Designing a minibinder for a SycD/LcrH chaperone

The target is a SycD/LcrH family type III secretion chaperone from Sutterellaceae, possibly one domain of it.

Target sequence: MAQEGSLLLSNEQLRQLIAGLMDGQTVARVTGVSDETLESMYALAHGLYTSGSHHDAQVVFQALCVYNPNDYRFWMGLAGSRQALEQYAAAIDAYQMAAVSTQLSTPEPFLFAARCLLKLGRKDDAVIAIKALLKLGDSADPRHTEIHNKAKALLALLEKED

Starting binder, 89 residues: EPTDEELRAMPPSERSVAIIAALLRRTLEISREEGYPAERIAALLRYLIRMFLPLLPDEGAERLAQHPELPEEIRELVRAAREEERARR

Backbone model:
């Protein structure tokens, strides 16, 4: 139980959090934040993002990632918000967490990270990310094929500038 | 351990670092009191650091890595996480 107005968790609250995290539970599960509440927060963050309120979207997506770090959508939303705010290094970090959340099953976060690396002037790192993403995904999935085609086009542009 | 009054008197950037440092320190202390194995405590601390470190600006992350109120073993974990993050950039 949180103390009213306190900035720090009570020792009882922290013991419960530690025990839950040691058992592999998420922060949301340990603190009793329902999946319905997380979905409502996600809908809010998404609406803020699409309306151009990227700073506020970032705040809500950050909270979502803390509550459940295993949800791909939360990391992609955080990364997209950071990218829209031109916070490219921070966006790359979030895209990497999104990739990990799916055990590298989708190439999409790597394409977005590569674009952010280019904004930072890090061409060699972007080329590495593009080549890595081309080895990921399923050629039978049209969404992965679309990502691969975009990555190939981007790679061609980058190698032409050499 | 800082009080709520002390935390509210801090600039926002310093306040965030102080709150995270207190969380990490207390997590170590309570985990030891509860009898968790050292390797599991280290894993939990690394997890928390990976969650919170990206929320700090570089200046704040550096202050956390050098924070006088943190045990050296936690500061080492913060520095290791910072090195991982920099390698990915």
């Amino acid at each position: 139980m949180a103390q009213e107005g306190s900035l720090l968790l009570s020792n009882e609250q922290l013991r419960q959090l530690i025990a839950g995290l040691m058992d592999g539970q998420t922060v949301a599960r340990v603190t009793g934040v329902s999946d319905e509440t997380l979905e409502s927060m996600y809908a809010l963050a998404h609406g803020l993002y699409t309306s151009g309120s990227h700073h506020d979207a970032q705040v809500v997506f950050q909270a979502l990632c803390v509550y459940n770090p295993n949800d791909y959508r939360f990391w992609m939303g955080l990364a997209g918000s950071r990218q829209a705010l031109e916070q490219y290094a921070a966006a790359i970090d979030a895209y990497q967490m999104a990739a990990v959340s799916t055990q590298l099953s989708t190439p999409e976060p790597f394409l977005f990270a590569a674009r952010c690396l280019l904004k930072l002037g890090r061409k060699d790192d972007a080329v590495i990310a593009i080549k890595a993403l081309l080895k990921l995904g399923d050629s039978a999935d049209p969404r992965h094929t679309e990502i691969h085609n975009k990555a190939k086009a981007l790679l061609a542009l980058l190698e032409k500038e050499d | 351990e800082p009080t709520d009054e002390e935390l509210r008197a801090m600039p926002p950037s310093e306040r965030s670092v102080a709150i995270i440092a207190a969380l990490l320190r207390r997590t170590l202390e309570i985990s030891r009191e509860e009898g968790y194995p050292a390797e599991r405590i280290a894993a939990l601390l690394r997890y928390l650091i990976r969650m919170f470190l990206p929320l700090l600006p570089d200046e704040g992350a550096e202050r956390l890595a050098q924070h006088p109120e943190l045990p050296e073993e936690i500061r080492e974990l913060v520095r290791a996480a910072r090195e991982e993050e920099r390698a990915r950039r």

The site spans the target's early loop around Leu8, a helix bearing Ile18 and Met22, and a surface around Trp75 and Asp93. All structures and outcomes here are computed predictions, not measurements. Each round alters the best design so far and is compared with it.

Q: The binder gets asparagine in place of Ala22, which grazes target Leu8, and arginine in place of Glu85, which has no steady partner. Would this variant outcompete the starting design?

A: Yes, it is predicted to, and both replacements stay. Asn22 rests against target Leu8, and Arg85 forms a salt bridge with target Asp93. Offering that acid an opposite charge probably helps, though the credit is shared.

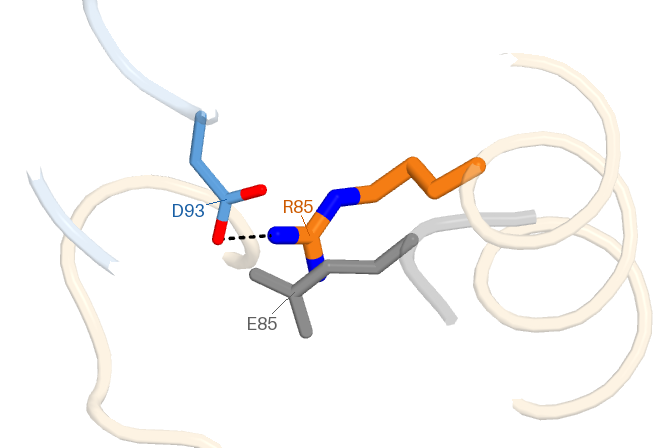
Arginine in place of Glu85 by target Asp93, with the old side chain gray, the new orange and target residues blue. The close-ups each come from a single predicted structure, whose polar contacts are dashed; a bond that most other predictions lack is treated as absent in the text.

Q: Next comes arginine in place of both Ile19, which contacts target Leu8, and Met51, which contacts target Val66 and Pro69. Can this variant out-bind the best design so far?

A: No, it falls far short in the prediction. Arg19 hydrogen-bonds to target Leu7's backbone, and Arg51 meets target Pro69 and Met97. These greasy surroundings probably suit charges poorly.

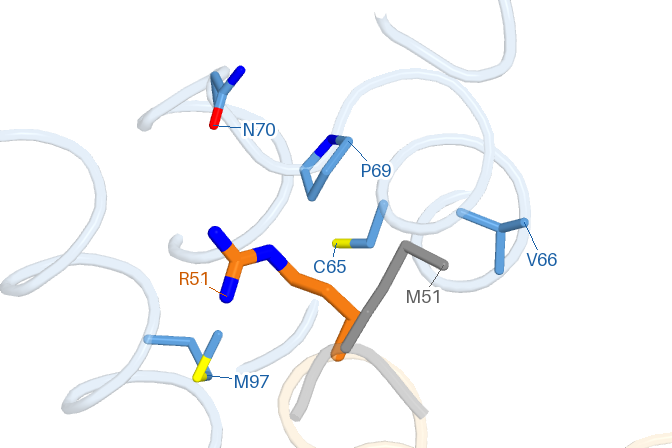
Arginine in place of Met51, with target Val66, Pro69 and Met97.

Q: Leu23 touches target Leu14, while Leu55 touches target Trp75 and bonds through its backbone to target Gln62. Do aspartate in place of Leu23 and phenylalanine in place of Leu55 reduce the hold?

A: Yes, the predicted hold is reduced. Asp23 only grazes the target, and Phe55 loses the Trp75 contact and backbone bond. Charge and bulk, respectively, may spoil the fit.

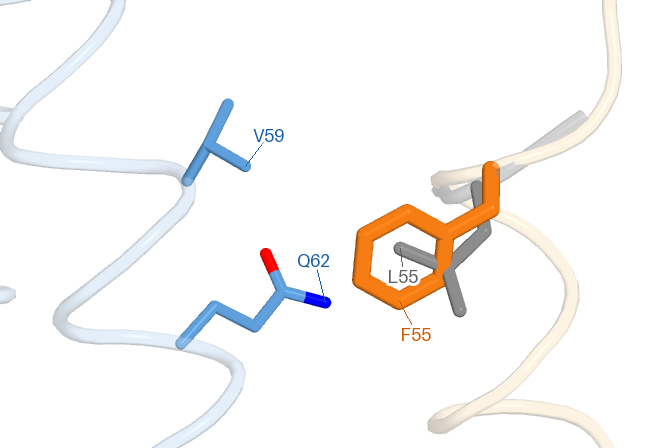
Phenylalanine in place of Leu55 near target Val59 and Gln62, with the old binder overlaid on the new pose.

Q: Arg8 hydrogen-bonds to target Gly5's backbone, and Arg89 pairs with target Asp93. Is binding better with isoleucine in place of Arg8 and tyrosine in place of Arg89?

A: No, it is predicted to be worse. Tyr89 finds target Ile92, Gln96, Ala113 and Leu117, but this apparently cannot repay the lost hydrogen bond and salt bridge.

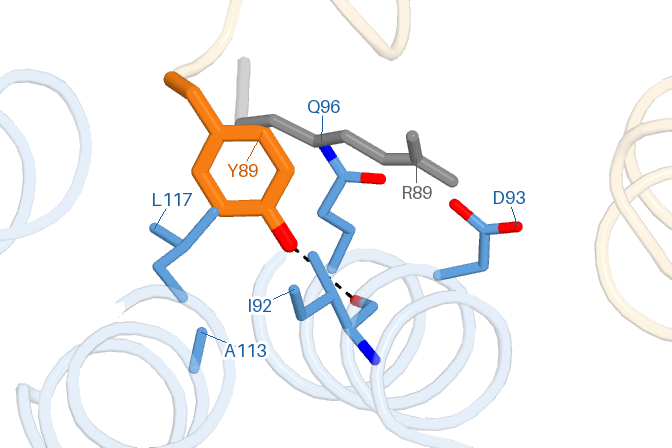
Tyrosine in place of Arg89 near target Asp93, Gln96 and Leu117, with the old binder overlaid on the new pose.

Q: Glu1 brushes target Leu8, and Pro54 lies against target Trp75 and Met97. With tyrosine in place of each, is the effect on affinity positive, negative or null?

A: About null, as computed, so neither is kept. Tyr1 has no steady partner, and Tyr54 trades target Trp75 for Asp93, perhaps an even exchange.

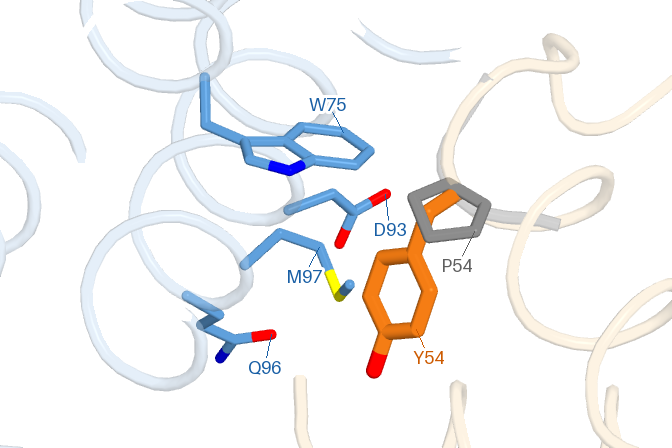
Tyrosine in place of Pro54, with target Trp75, Asp93 and Met97.

Q: Now take valine in place of that same Pro54, and lysine in place of Leu77, which has no steady target contact. Would this variant outcompete the best design so far?

A: Yes, by a wide predicted margin, and both carry forward. Val54 keeps target Trp75, Met97 and a backbone bond to Arg82 while adding Asp93. Its compact shape plausibly fits better, although Lys77, still without a partner, could contribute indirectly.

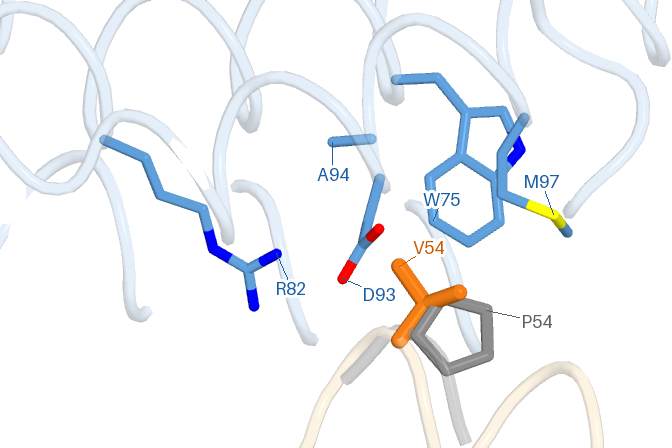
Valine in place of Pro54, with target Trp75, Arg82, Asp93 and Met97.

Q: Arg26 hydrogen-bonds to target Asn11 and the Leu9 backbone, and Leu44 contacts target Leu21 and Met22. Can aspartate in place of Arg26, with isoleucine in place of Leu44, deliver tighter binding?

A: No, the modelled variant falls short. Ile44 keeps those neighbours, but Asp26, short and unable to donate hydrogen bonds from its side chain, loses the bonds, which is the likelier cause.

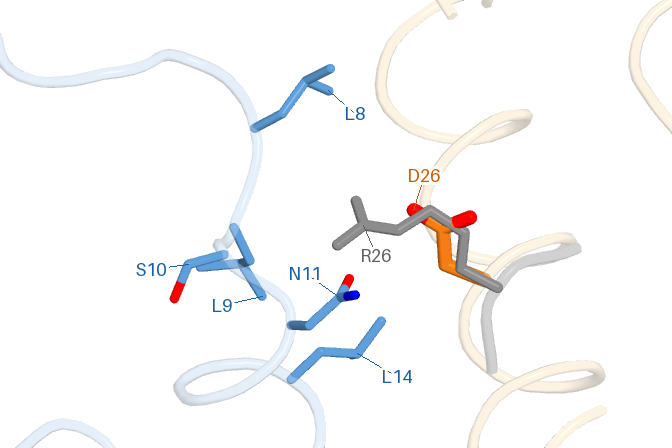
Aspartate in place of Arg26, with target Leu9, Asn11 and Leu14.

Q: Glu34 and Arg85 form salt bridges with target Arg15 and Asp93, respectively. Do glutamine in place of Glu34 and tyrosine in place of Arg85 loosen the hold?

A: Yes, the computed hold weakens. Both neutral side chains still touch their partners, suggesting that charge matters in at least one pairing.

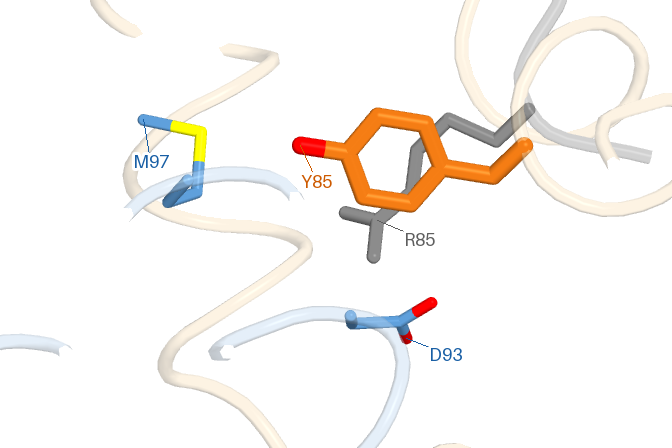
Tyrosine in place of Arg85, with target Asp93 and Met97.

Q: Thr27 touches target Ile18, and Ile30 touches target Asn11, Leu14, Arg15 and Ile18. Is binding better with isoleucine in place of Thr27 and valine in place of Ile30?

A: Yes, predicted binding improves, and both are adopted. Ile27 meets target Ile18, while Val30 keeps just Leu14 and Ile18. The pair probably matches this nonpolar face better. Elsewhere, binder Met51 gains target Trp75.

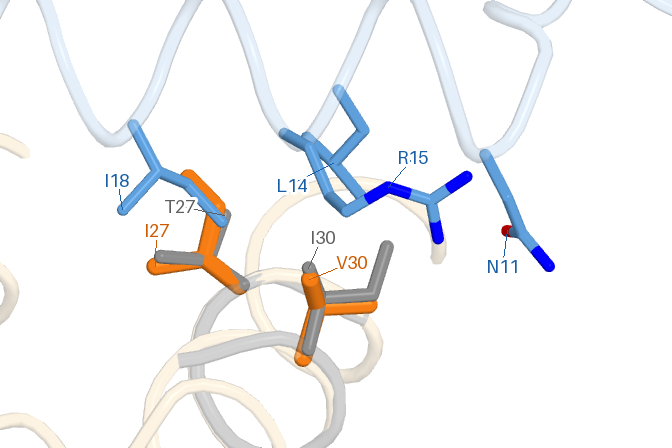
Isoleucine in place of Thr27 and valine in place of Ile30, with target Asn11, Leu14, Arg15 and Ile18.

Q: Arg40 hydrogen-bonds to target Met22's backbone, and Leu48 skims target Leu21. How do leucine in place of Arg40 and valine in place of Leu48 affect affinity?

A: The predicted effect is negative. Leu40 still touches target Met22 but cannot supply the hydrogen bond, and Val48 has no steady contact. Either loss could matter.

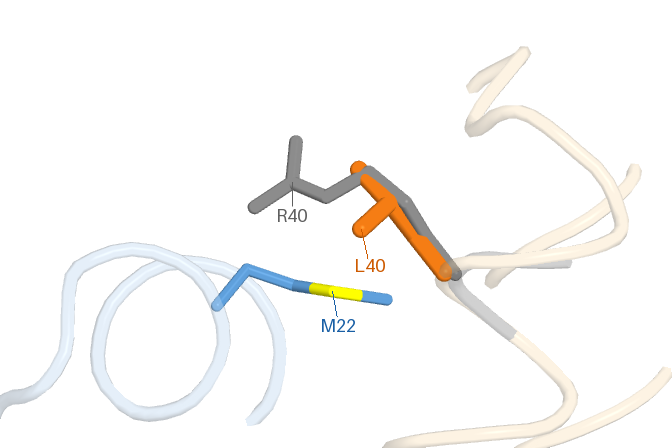
Leucine in place of Arg40, with target Met22.

Q: Ser31 lightly touches target Ile18 and Met22, and Ile41 grazes that methionine. Would a variant with phenylalanine in place of Ser31 and methionine in place of Ile41 win a competition for the target?

A: No, it is expected to lose. Phe31 presses on both target residues, while Met41 stays marginal. The contacts leave the decline unexplained, though crowding is possible.

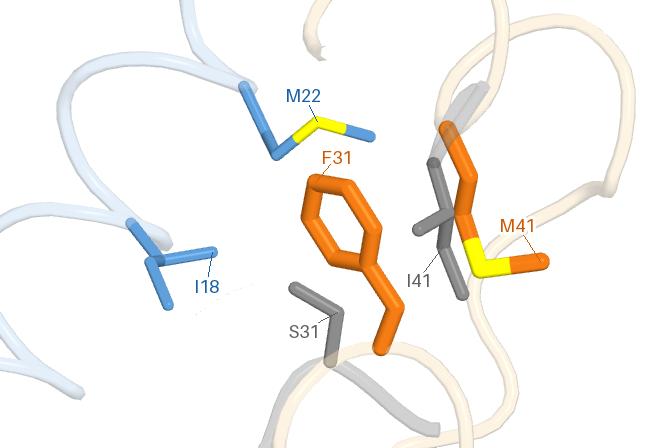
Phenylalanine in place of Ser31 and methionine in place of Ile41, with target Ile18 and Met22.

Q: Ile27 rests on target Ile18, and Arg89 pairs with target Asp93. Can tyrosine in place of Ile27, with glutamate in place of Arg89, out-bind the best design so far?

A: No, it is predicted to fall short. Tyr27 adds target Met22 and Glu89 hydrogen-bonds to target Gln96, but the salt bridge disappears, again suggesting that position 89 prefers a positive charge.

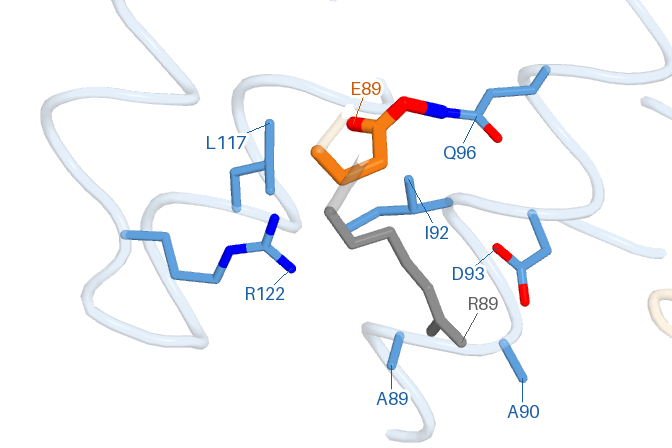
Glutamate in place of Arg89, with target Asp93, Gln96 and Arg122.

Q: Ile27 still contacts target Ile18, while Leu55 touches target Trp75 and makes backbone bonds to target Gln62 and Arg82. Do methionine in place of Ile27 and lysine in place of Leu55 reduce the hold?

A: Yes, the modelled hold drops sharply. Met27 adds target Leu14, but Lys55 has no steady contact, and binder Met51 loses target Trp75. A charge here probably unsettles the hydrophobic cluster.

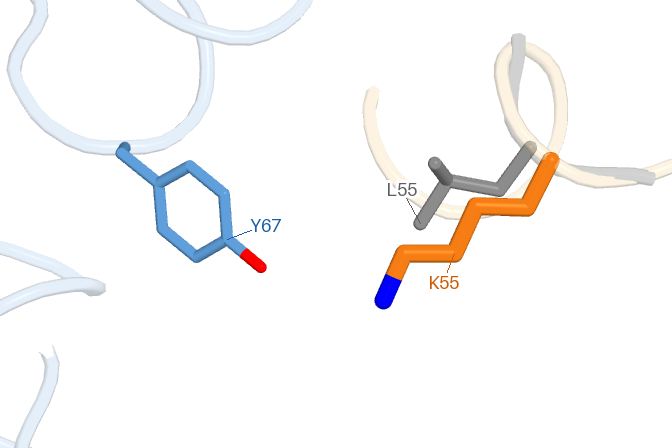
Lysine in place of Leu55 near target Tyr67, with the old binder overlaid on the new pose.

Q: Leu44 contacts target Leu21 and Met22, and Tyr47 brushes target Pro69. Is binding better with methionine in place of Leu44 and phenylalanine in place of Tyr47?

A: No, predicted binding is about the same, and neither stays. Met44 keeps those partners and Phe47 settles against target Pro69, so similar chemistry seems tolerated.

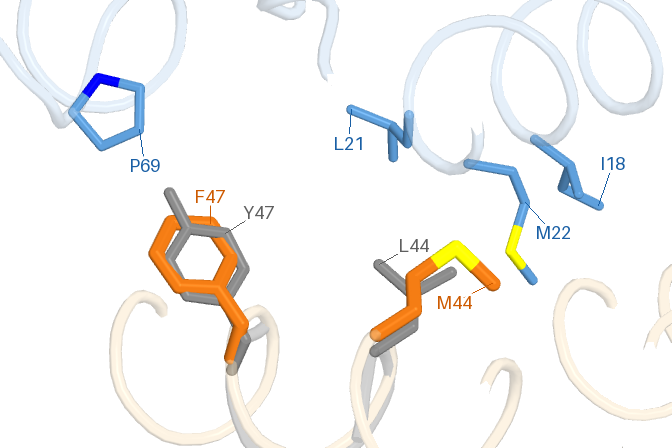
Methionine in place of Leu44 and phenylalanine in place of Tyr47, with target Leu21, Met22 and Pro69.

Q: Arg26 bonds to target Leu9 and Asn11, and Met51 lies against target Trp75. What do phenylalanine in place of Arg26 and glutamine in place of Met51 do to affinity?

A: The computed effect is strongly negative. Phe26 touches target Leu14 without the hydrogen bonds, and polar Gln51 only skims the target. Both losses plausibly contribute.

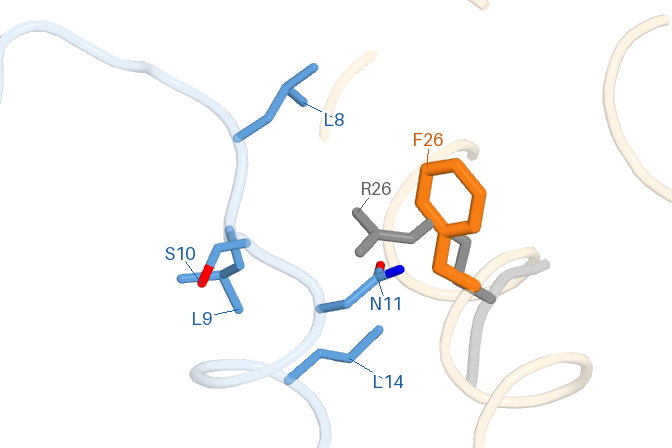
Phenylalanine in place of Arg26, with target Leu9, Asn11 and Leu14.

Q: Ser31 grazes target Ile18 and Met22, and Met51 contacts target Trp75. With isoleucine in place of Ser31 and leucine in place of Met51, would the variant outcompete the best design so far?

A: No, it is predicted to lose heavily. Ile31 meets both its neighbours and Leu51 keeps target Trp75, yet binder Tyr36 loses target Ile18 and binder Leu55 its bond to target Arg82. Branched shapes may disturb the seating.

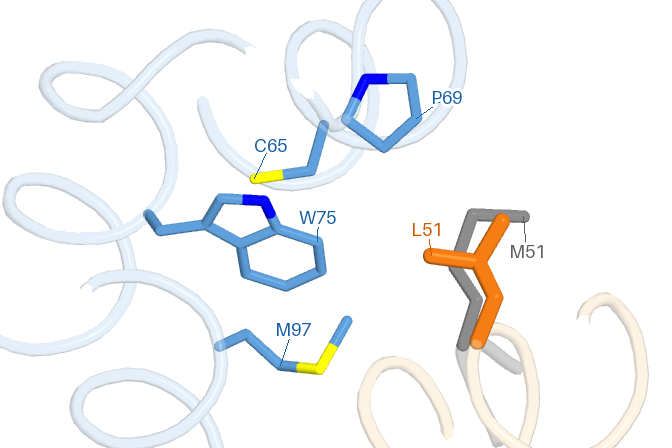
Leucine in place of Met51, with target Pro69, Trp75 and Met97.

Q: Tyr47 brushes target Pro69, and Met51 contacts target Trp75. Can valine in place of Tyr47, with lysine in place of Met51, deliver tighter binding?

A: No, it falls short in the model. Val47 has no steady contact, and Lys51 trades target Trp75 for Pro69. Methionine's flexible, nonpolar chain may be hard to imitate.

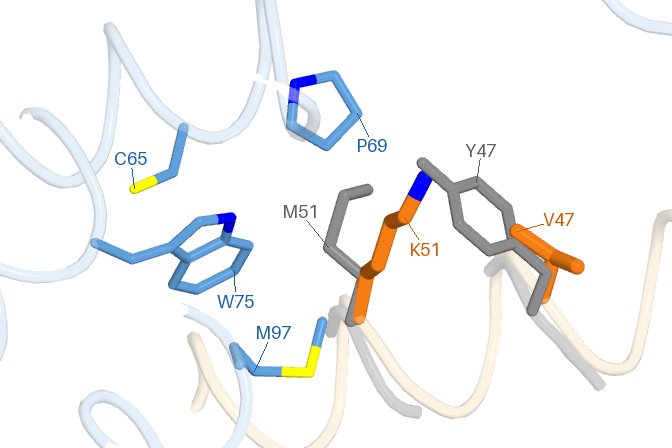
Valine in place of Tyr47 and lysine in place of Met51, with target Pro69, Trp75 and Met97.

The best design overall comes from round nine and carries Asn22, Ile27, Val30, Val54, Lys77 and Arg85. It is predicted to bind far better than the start, with a confidently modelled interface.

Final sequence: EPTDEELRAMPPSERSVAIIANLLRRILEVSREEGYPAERIAALLRYLIRMFLVLLPDEGAERLAQHPELPEEIREKVRAAREERRARR

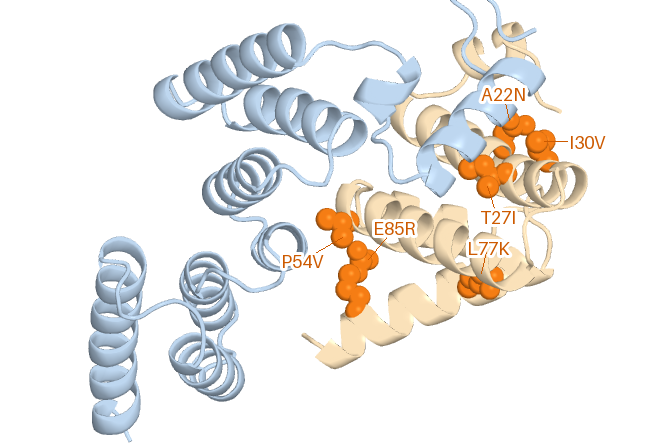
The final complex, target pale blue and binder pale orange, with side chains that differ from the start as orange spheres.

Since replacements came in pairs, single-position preferences remain inferences. The predictions favor moderate-sized nonpolar side chains at binder positions 27, 30 and 44 along the target's Leu14 to Met22 face, and binder Met51, Val54 and Leu55 around target Trp75. They favor arginines at binder positions 8, 26 and 40 as hydrogen-bond donors, arginines at 85 and 89 facing target Asp93, and an acid at 34 near target Arg15. They disfavor charges at binder positions 19, 23, 51 and 55, bulk at 31, and giving up hydrogen bonds or salt bridges for extra nonpolar contact.